The binder, a nanobody, covers a largely helical surface of a DUF3606 domain-containing protein from Bradyrhizobium. Hydrophobic side chains, small polar groups and several positive charges share this surface, which extends into neighbouring loops. All structures and rankings here are computed predictions of the interface, and none has been tested by experiment.

Target sequence: MLSSRPPRPIRTTLDLANAVQVKSVRRRLRISNTDLVRIVDKIGNSLTAIEKEVEIEKLTVQQCNAKDTPTTLE

Starting nanobody: QVQLVESGGGLVQPGGSLRLSCAASGFTVSDYLMIWVRQAPGKGPEWIAYILGSRGSIRDDSTKGRFTISRDNAKNTLYLQMTSLKPEDTALYYCARDAYGQDADLYRGPGTQVTVSS

The predicted pose of the binder on its target:
Amino acid sequence: MLSSRPPRPIRTTLDLANAVQVKSVRRRLRISNTDLVRIVDKIGNSLTAIEKEVEIEKLTVQQCNAKDTPTTLE
Amino acid sequence: QVQLVESGGGLVQPGGSLRLSCAASGFTVSDYLMIWVRQAPGKGPEWIAYILGSRGSIRDDSTKGRFTISRDNAKNTLYLQMTSLKPEDTALYYCARDAYGQDADLYRGPGTQVTVSS
Repeated sequence: MLSSRPPRPIRTTLDLANAVQVKSVRRRLRISNTDLVRIVDKIGNSLTAIEKEVEIEKLTVQQCNAKDTPTTLE
Repeated sequence: QVQLVESGGGLVQPGGSLRLSCAASGFTVSDYLMIWVRQAPGKGPEWIAYILGSRGSIRDDSTKGRFTISRDNAKNTLYLQMTSLKPEDTALYYCARDAYGQDADLYRGPGTQVTVSS
């Protein structure tokens, strides 16, 4: 049933400028702000894609302690 | 201890420019997500810019093209260059560092007031 709804369904994207939404999403997914920003930079701001990526990365983090893996970061 | 101290705010006329500084101590700014946040009266906080690694990003369409985020790693300092300021940019501006799941989701400073008024 089509009506005057916007092109996107409610809350399908994350707006990083909206600190309230960021906090709500971060808490629901139980990730840091750094992880959320990194994921958005990697895959875009689709909530579905972000949620999928978070689930994948949580499995990886369980195998490695946070920030103690050999990485190429600065 | 983690500490962030903002400076550079003040009263400025529309069309003016300001450069905000955020001096950090107790950690290395280049190792963390750093964010400029503003809060105007009657509005929620806005993440207007962030920098992680080598890239900075401006998140608010209304500031696009007018604000630039940068970092000076030698001084351990974050900057926000603001140009073409408008009355709607009036807000408390503060910088923040991710707290990695602490009860408070960010470490932040007390902020610096920017007031754009003729």

Numbering runs sequentially along each chain and follows no antibody scheme. Each round mutates the current lead, the best nanobody so far.

Q: Binder Tyr100, in the CDR3 loop, rests against target Ser32 and Thr34. What does Y100V do?

A: Predicted affinity rises sharply, and the mutation is kept. Val100 makes no lasting contact with the target, so new contacts do not explain the gain. The bulky ring may have hindered the seating of the loop.

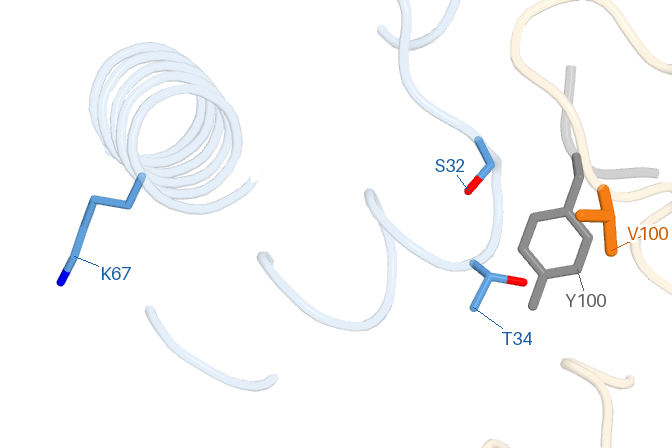
Y100V, with the old side chain in gray, the new one in orange, and target Ser32, Thr34 and Lys67 in blue. In every panel, a dashed line is a polar contact in that particular model; the description keeps to bonds found in a majority of the models.

Q: Asp98 in CDR3 hydrogen-bonds to target Asn33 and Thr34, including the backbone of Thr34. How does D98T fare?

A: It ranks far lower and is dropped. No reliable binding arrangement emerges. Threonine is uncharged and branched, and probably cannot reproduce the hydrogen bonds that the carboxylate accepts.

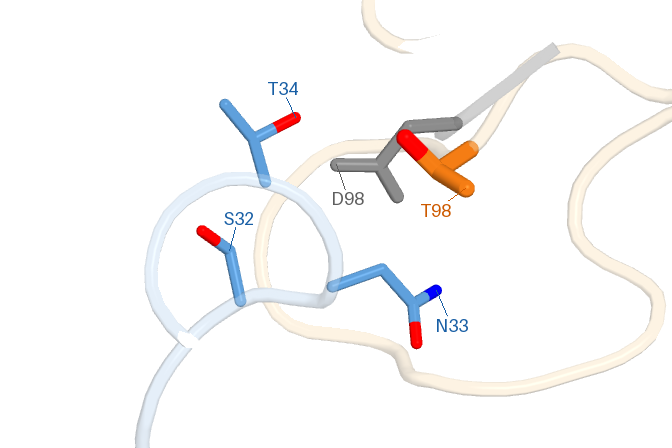
D98T beside target Ser32, Asn33 and Thr34.

Q: Tyr50 in CDR2 touches target Leu16 and Val37 and hydrogen-bonds to Asp41, while the backbone of Ala104 in CDR3 bonds to target Arg26. What follows from Y50M+A104E?

A: Predicted affinity falls steeply, and neither mutation is kept. The nanobody's placement becomes uncertain. Losing the aromatic ring or crowding the loop could be responsible, but this round cannot separate the two.

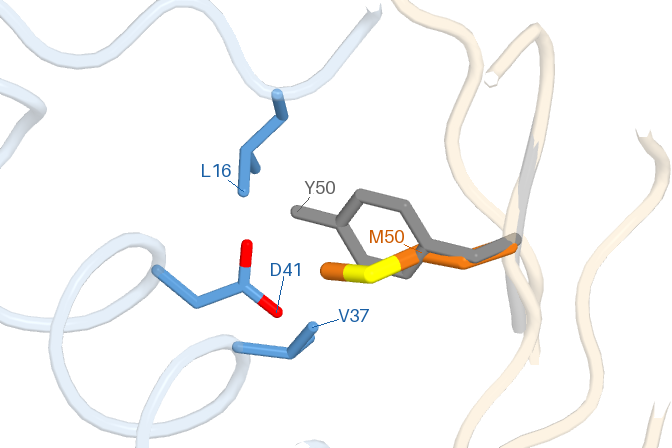
Y50M beside target Leu16, Val37 and Asp41.

Q: Y50F removes only the hydroxyl from that same tyrosine, next to target Leu16, Val37 and Asp41. Does it help or hurt?

A: It is expected to hurt badly, so Tyr50 stays. The complex cannot be modelled with confidence. Phenylalanine keeps the ring but cannot hydrogen-bond to target Asp41, which suggests that the hydroxyl matters.

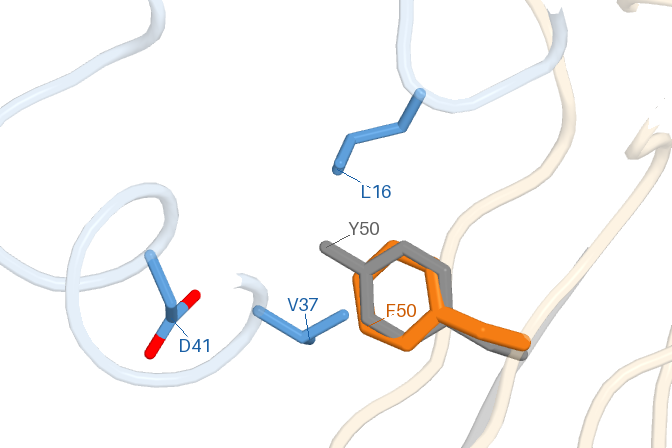
Y50F with target Leu16, Val37 and Asp41.

Q: Leu52 in CDR2 lies against target Thr34 and Arg38, and Asp103 in CDR3 grazes target Arg26 and Arg27. Where does L52A+D103E rank?

A: It ranks far lower than the current lead and is discarded. There is no dependable structure to inspect. Alanine probably gives up the leucine's packing, although the longer acid at position 103 may also contribute.

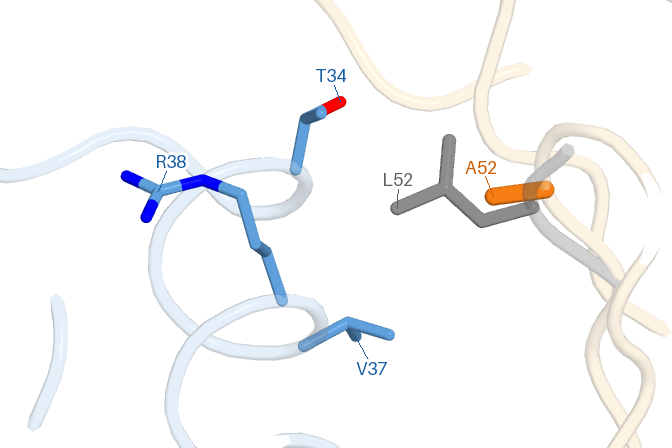
L52A near target Thr34, Val37 and Arg38.

Q: Leu33 in CDR1 sits against target Asn33, Thr34 and Val37, while Gly101 in CDR3 brushes target Arg26 and Ser32. What happens with L33I+G101Y?

A: Predicted affinity falls a long way, and the pair is dropped. The nanobody finds no well-defined position. Isoleucine branches closer to the backbone and may fit poorly, or tyrosine may need more room than the glycine site offers.

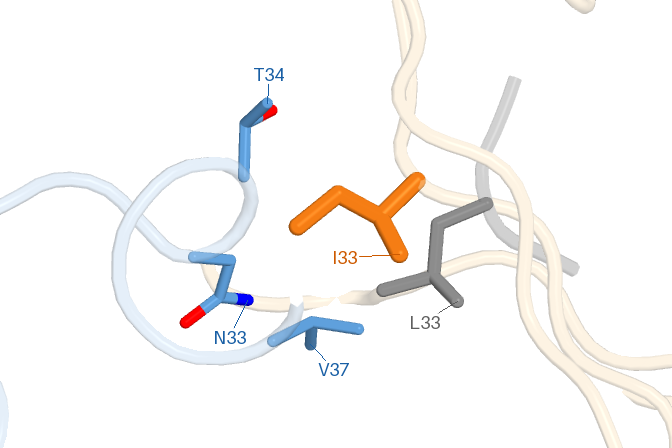
L33I beside target Asn33, Thr34 and Val37.

Q: In CDR3, Gln102 makes a backbone hydrogen bond to target Arg26 and touches Arg30 and Ile31, while binder Leu106 just reaches target Asn33. What does Q102Y+L106E do?

A: The pair ranks higher and joins the current lead. Tyr102 keeps the glutamine's contacts and adds packing against target Arg27, and Glu106 hydrogen-bonds to target Asn33. An aromatic ring suits arginine neighbours and a carboxylate suits an amide, so either mutation or both could account for the gain.

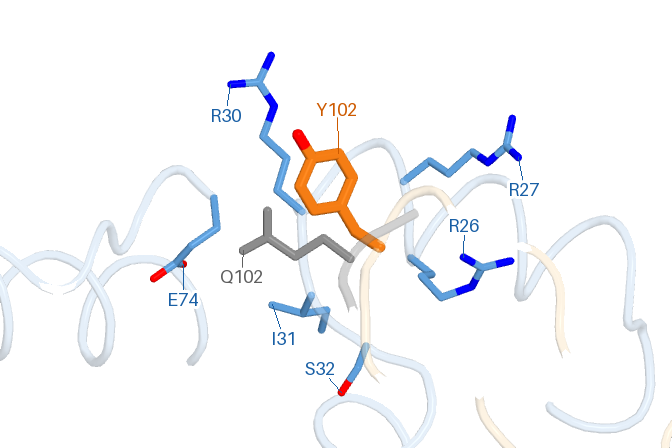
Q102Y among target Arg26, Arg27, Arg30 and Ile31.

Q: Binder Glu106 now hydrogen-bonds to target Asn33. What if E106R reverses its charge?

A: The reversal is expected to hurt greatly, so Glu106 remains. No convincing complex forms in the prediction. Arginine probably disrupts that bond and brings positive charge close to target Arg26.

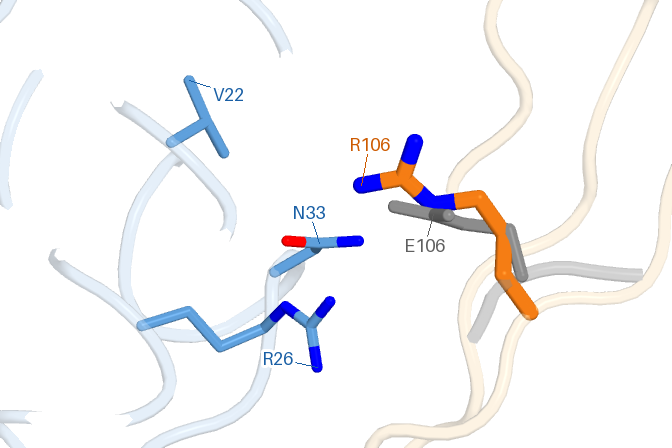
E106R near target Val22, Arg26 and Asn33.

Q: Arg55 in CDR2 has no persistent contact with the target. How does R55Q compare?

A: It ranks lower and is not kept. Gln55 also stays clear of the target, while binder Tyr102 loses its packing against target Arg27. The effect may be indirect, since local contacts do not explain it.

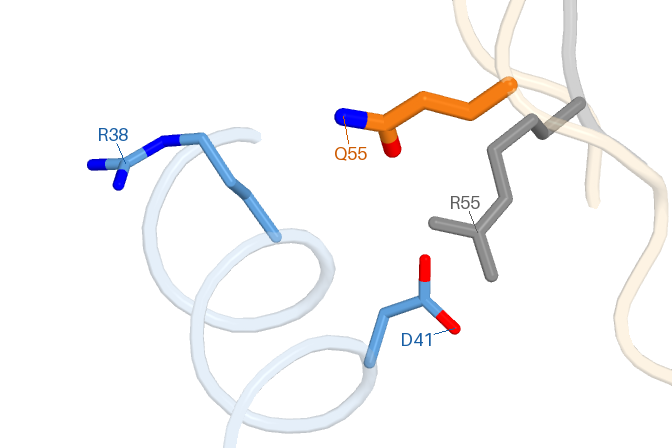
R55Q with target Arg38 and Asp41.

Q: R55F puts an aromatic ring in place of the same unengaged arginine. What is the result?

A: Predicted affinity falls sharply, and Arg55 stays. Phe55 presses against target Asp41, and binder Tyr50 loses contact with target Leu16. A nonpolar ring is a poor partner for a carboxylate and may shift CDR2.

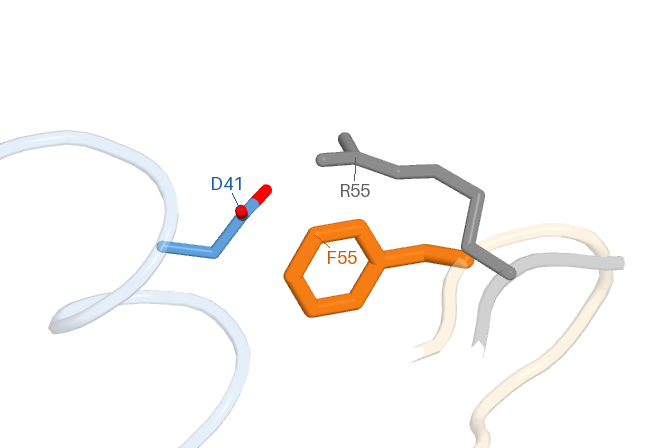
R55F beside target Asp41.

Q: In the current lead, Tyr50 lies against target Leu16 and Val37. How does the aliphatic replacement Y50I fare?

A: It ranks far lower and is rejected. Its position on the target is unresolved. Hydrophobicity alone seems insufficient, as isoleucine lacks the tyrosine's reach and hydroxyl.

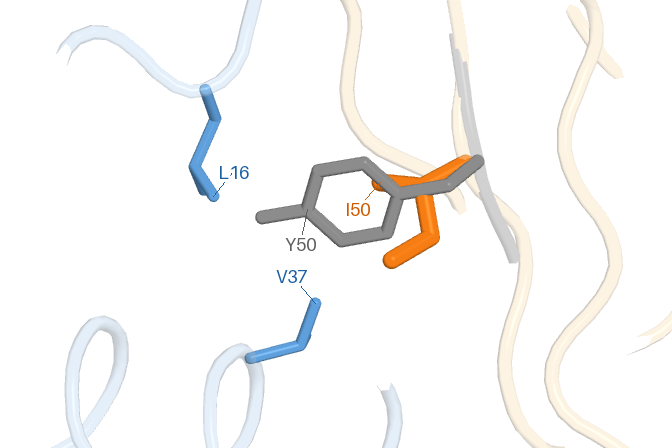
Y50I beside target Leu16 and Val37.

Q: Ser57 in CDR2 makes no stable target contact. What does adding a methyl group through S57T do?

A: Predicted affinity falls, so serine is retained. Thr57 makes no stable contact either, leaving the loss unexplained by the interface.

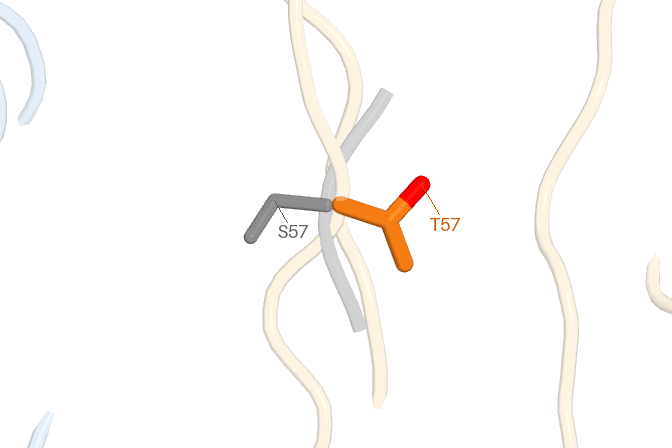
S57T, with no target residue close enough to draw.

Q: Binder Tyr102 and Ala104 both bond to target Arg26 through their backbones, and the tyrosine also touches target Arg27, Arg30 and Ile31. What comes of Y102E+A104R?

A: Together they are expected to hurt severely, and neither is carried forward. The model gives no trustworthy arrangement. Lost ring packing and a new positive charge near the target's arginines are both plausible causes.

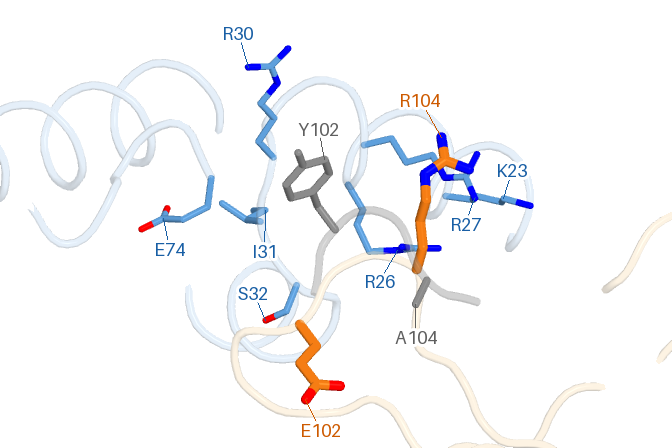
Y102E+A104R near target Lys23, Arg26, Arg27, Arg30 and Ile31.

Q: R55G removes the side chain of binder Arg55, which has no regular partner on the target. Where does it rank?

A: It ranks lower, leaving the current lead unchanged. Gly55 gains no contact. Since glutamine, phenylalanine and glycine all lose ground, arginine may support the loop's shape or attract target Asp41 from a distance.

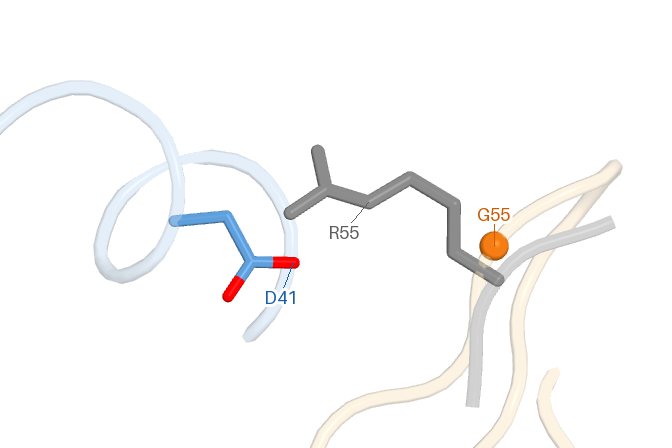
R55G with target Asp41.

Q: Binder Gly101 skims target Arg26, Ile31, Ser32 and Asn33. Its neighbour Tyr102 bonds to target Arg26 and rests on Arg27, Arg30 and Ile31. What does G101S+Y102D do?

A: Predicted affinity falls heavily, and the pair is dropped. The binding geometry is uncertain. An acid might seem suited to these arginines, but aspartate lacks the ring's broad surface. This round alone cannot assign the loss to either mutation.

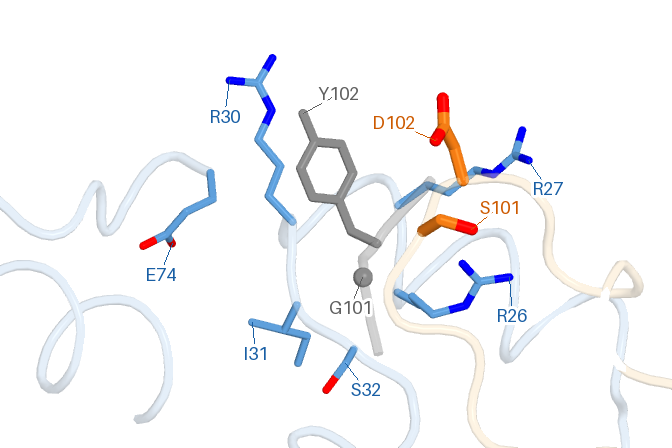
G101S+Y102D near target Arg26, Arg27, Arg30, Ile31 and Ser32.

Q: What does Y50M do on its own, replacing the tyrosine that meets target Leu16 and Val37?

A: It ranks far lower and is set aside, with no reliable placement on the target. Flexible methionine apparently cannot stand in for a rigid ring bearing a hydroxyl. This could be enough to explain Y50M+A104E, so the effect of A104E remains unknown.

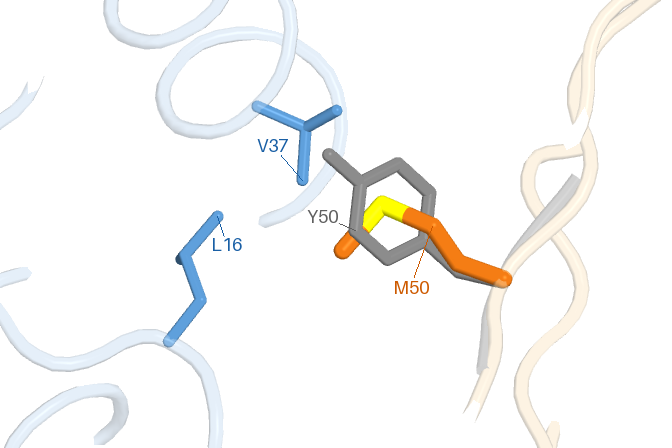
Y50M beside target Leu16 and Val37.

Q: Binder Gly101 lightly touches target Arg26, Ile31, Ser32 and Asn33. How does G101S fare alone?

A: Predicted affinity rises, and the mutation is kept. Ser101 only grazes target Arg26, Ile31 and Ser32, but binder Asp105 regains the salt bridge to Arg26 seen in the starting design. Serine may steady the loop in a shape that allows this. The result also points to Y102D as the likely liability in G101S+Y102D.

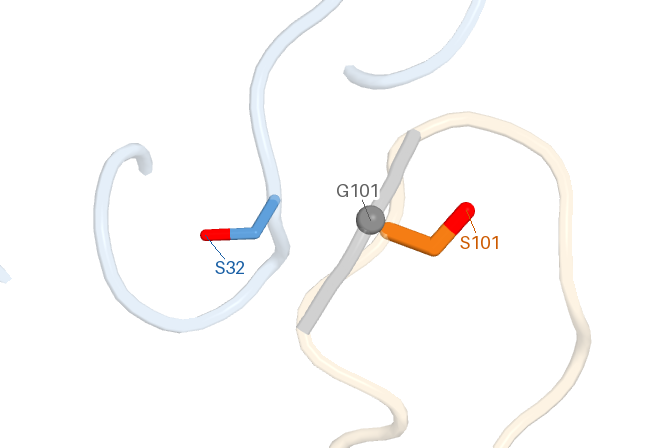
G101S beside target Ser32.

The best design overall carries Y100V+G101S+Q102Y+L106E. It ranks far higher than the start, and its interface is confidently predicted.

Final nanobody: QVQLVESGGGLVQPGGSLRLSCAASGFTVSDYLMIWVRQAPGKGPEWIAYILGSRGSIRDDSTKGRFTISRDNAKNTLYLQMTSLKPEDTALYYCARDAVSYDADEYRGPGTQVTVSS

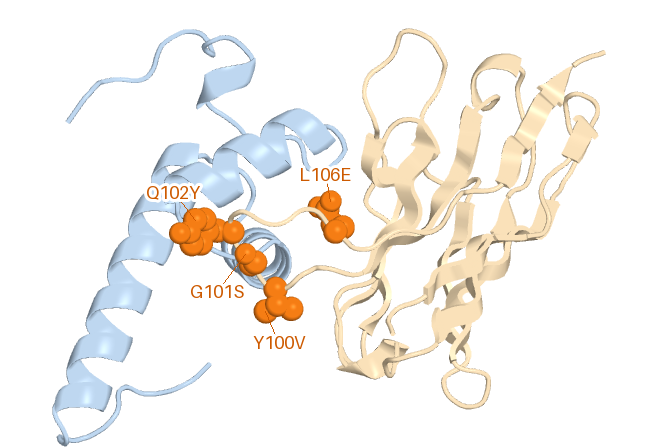
The final complex, with the target in pale blue, the binder in pale orange and the side chains that differ from the start as orange spheres.

The predictions favor a binder that covers target Leu16, Ala19, Val22 and Val37 with nonpolar surface, supplied here by Leu33, Tyr50 and the framework residues Pro45 and Trp47. That framework pair, never varied, also makes backbone hydrogen bonds to the target. Binder position 50 prefers tyrosine, whose hydroxyl can reach target Asp41, and position 98 prefers aspartate for bonding to target Asn33 and Thr34. Binder Leu52 adds packing against target Thr34.

Against the target's basic patch, the favored CDR3 lays Tyr102 along Arg27, Arg30 and Ile31 and offers backbone hydrogen bonds from positions 102 and 104 to target Arg26. Binder Asp105 forms salt bridges with target Lys23 and Arg26, while binder Glu106 pairs with target Arg26 and Asn33. Valine is preferred to tyrosine at 100, and serine to glycine at 101.

The predictions argue against replacing binder Tyr50 or Asp98, against a positive charge at 106 and, less directly, against an acid at 102. They also favor keeping binder Arg55 and Ser57, even though neither holds a steady contact with the target.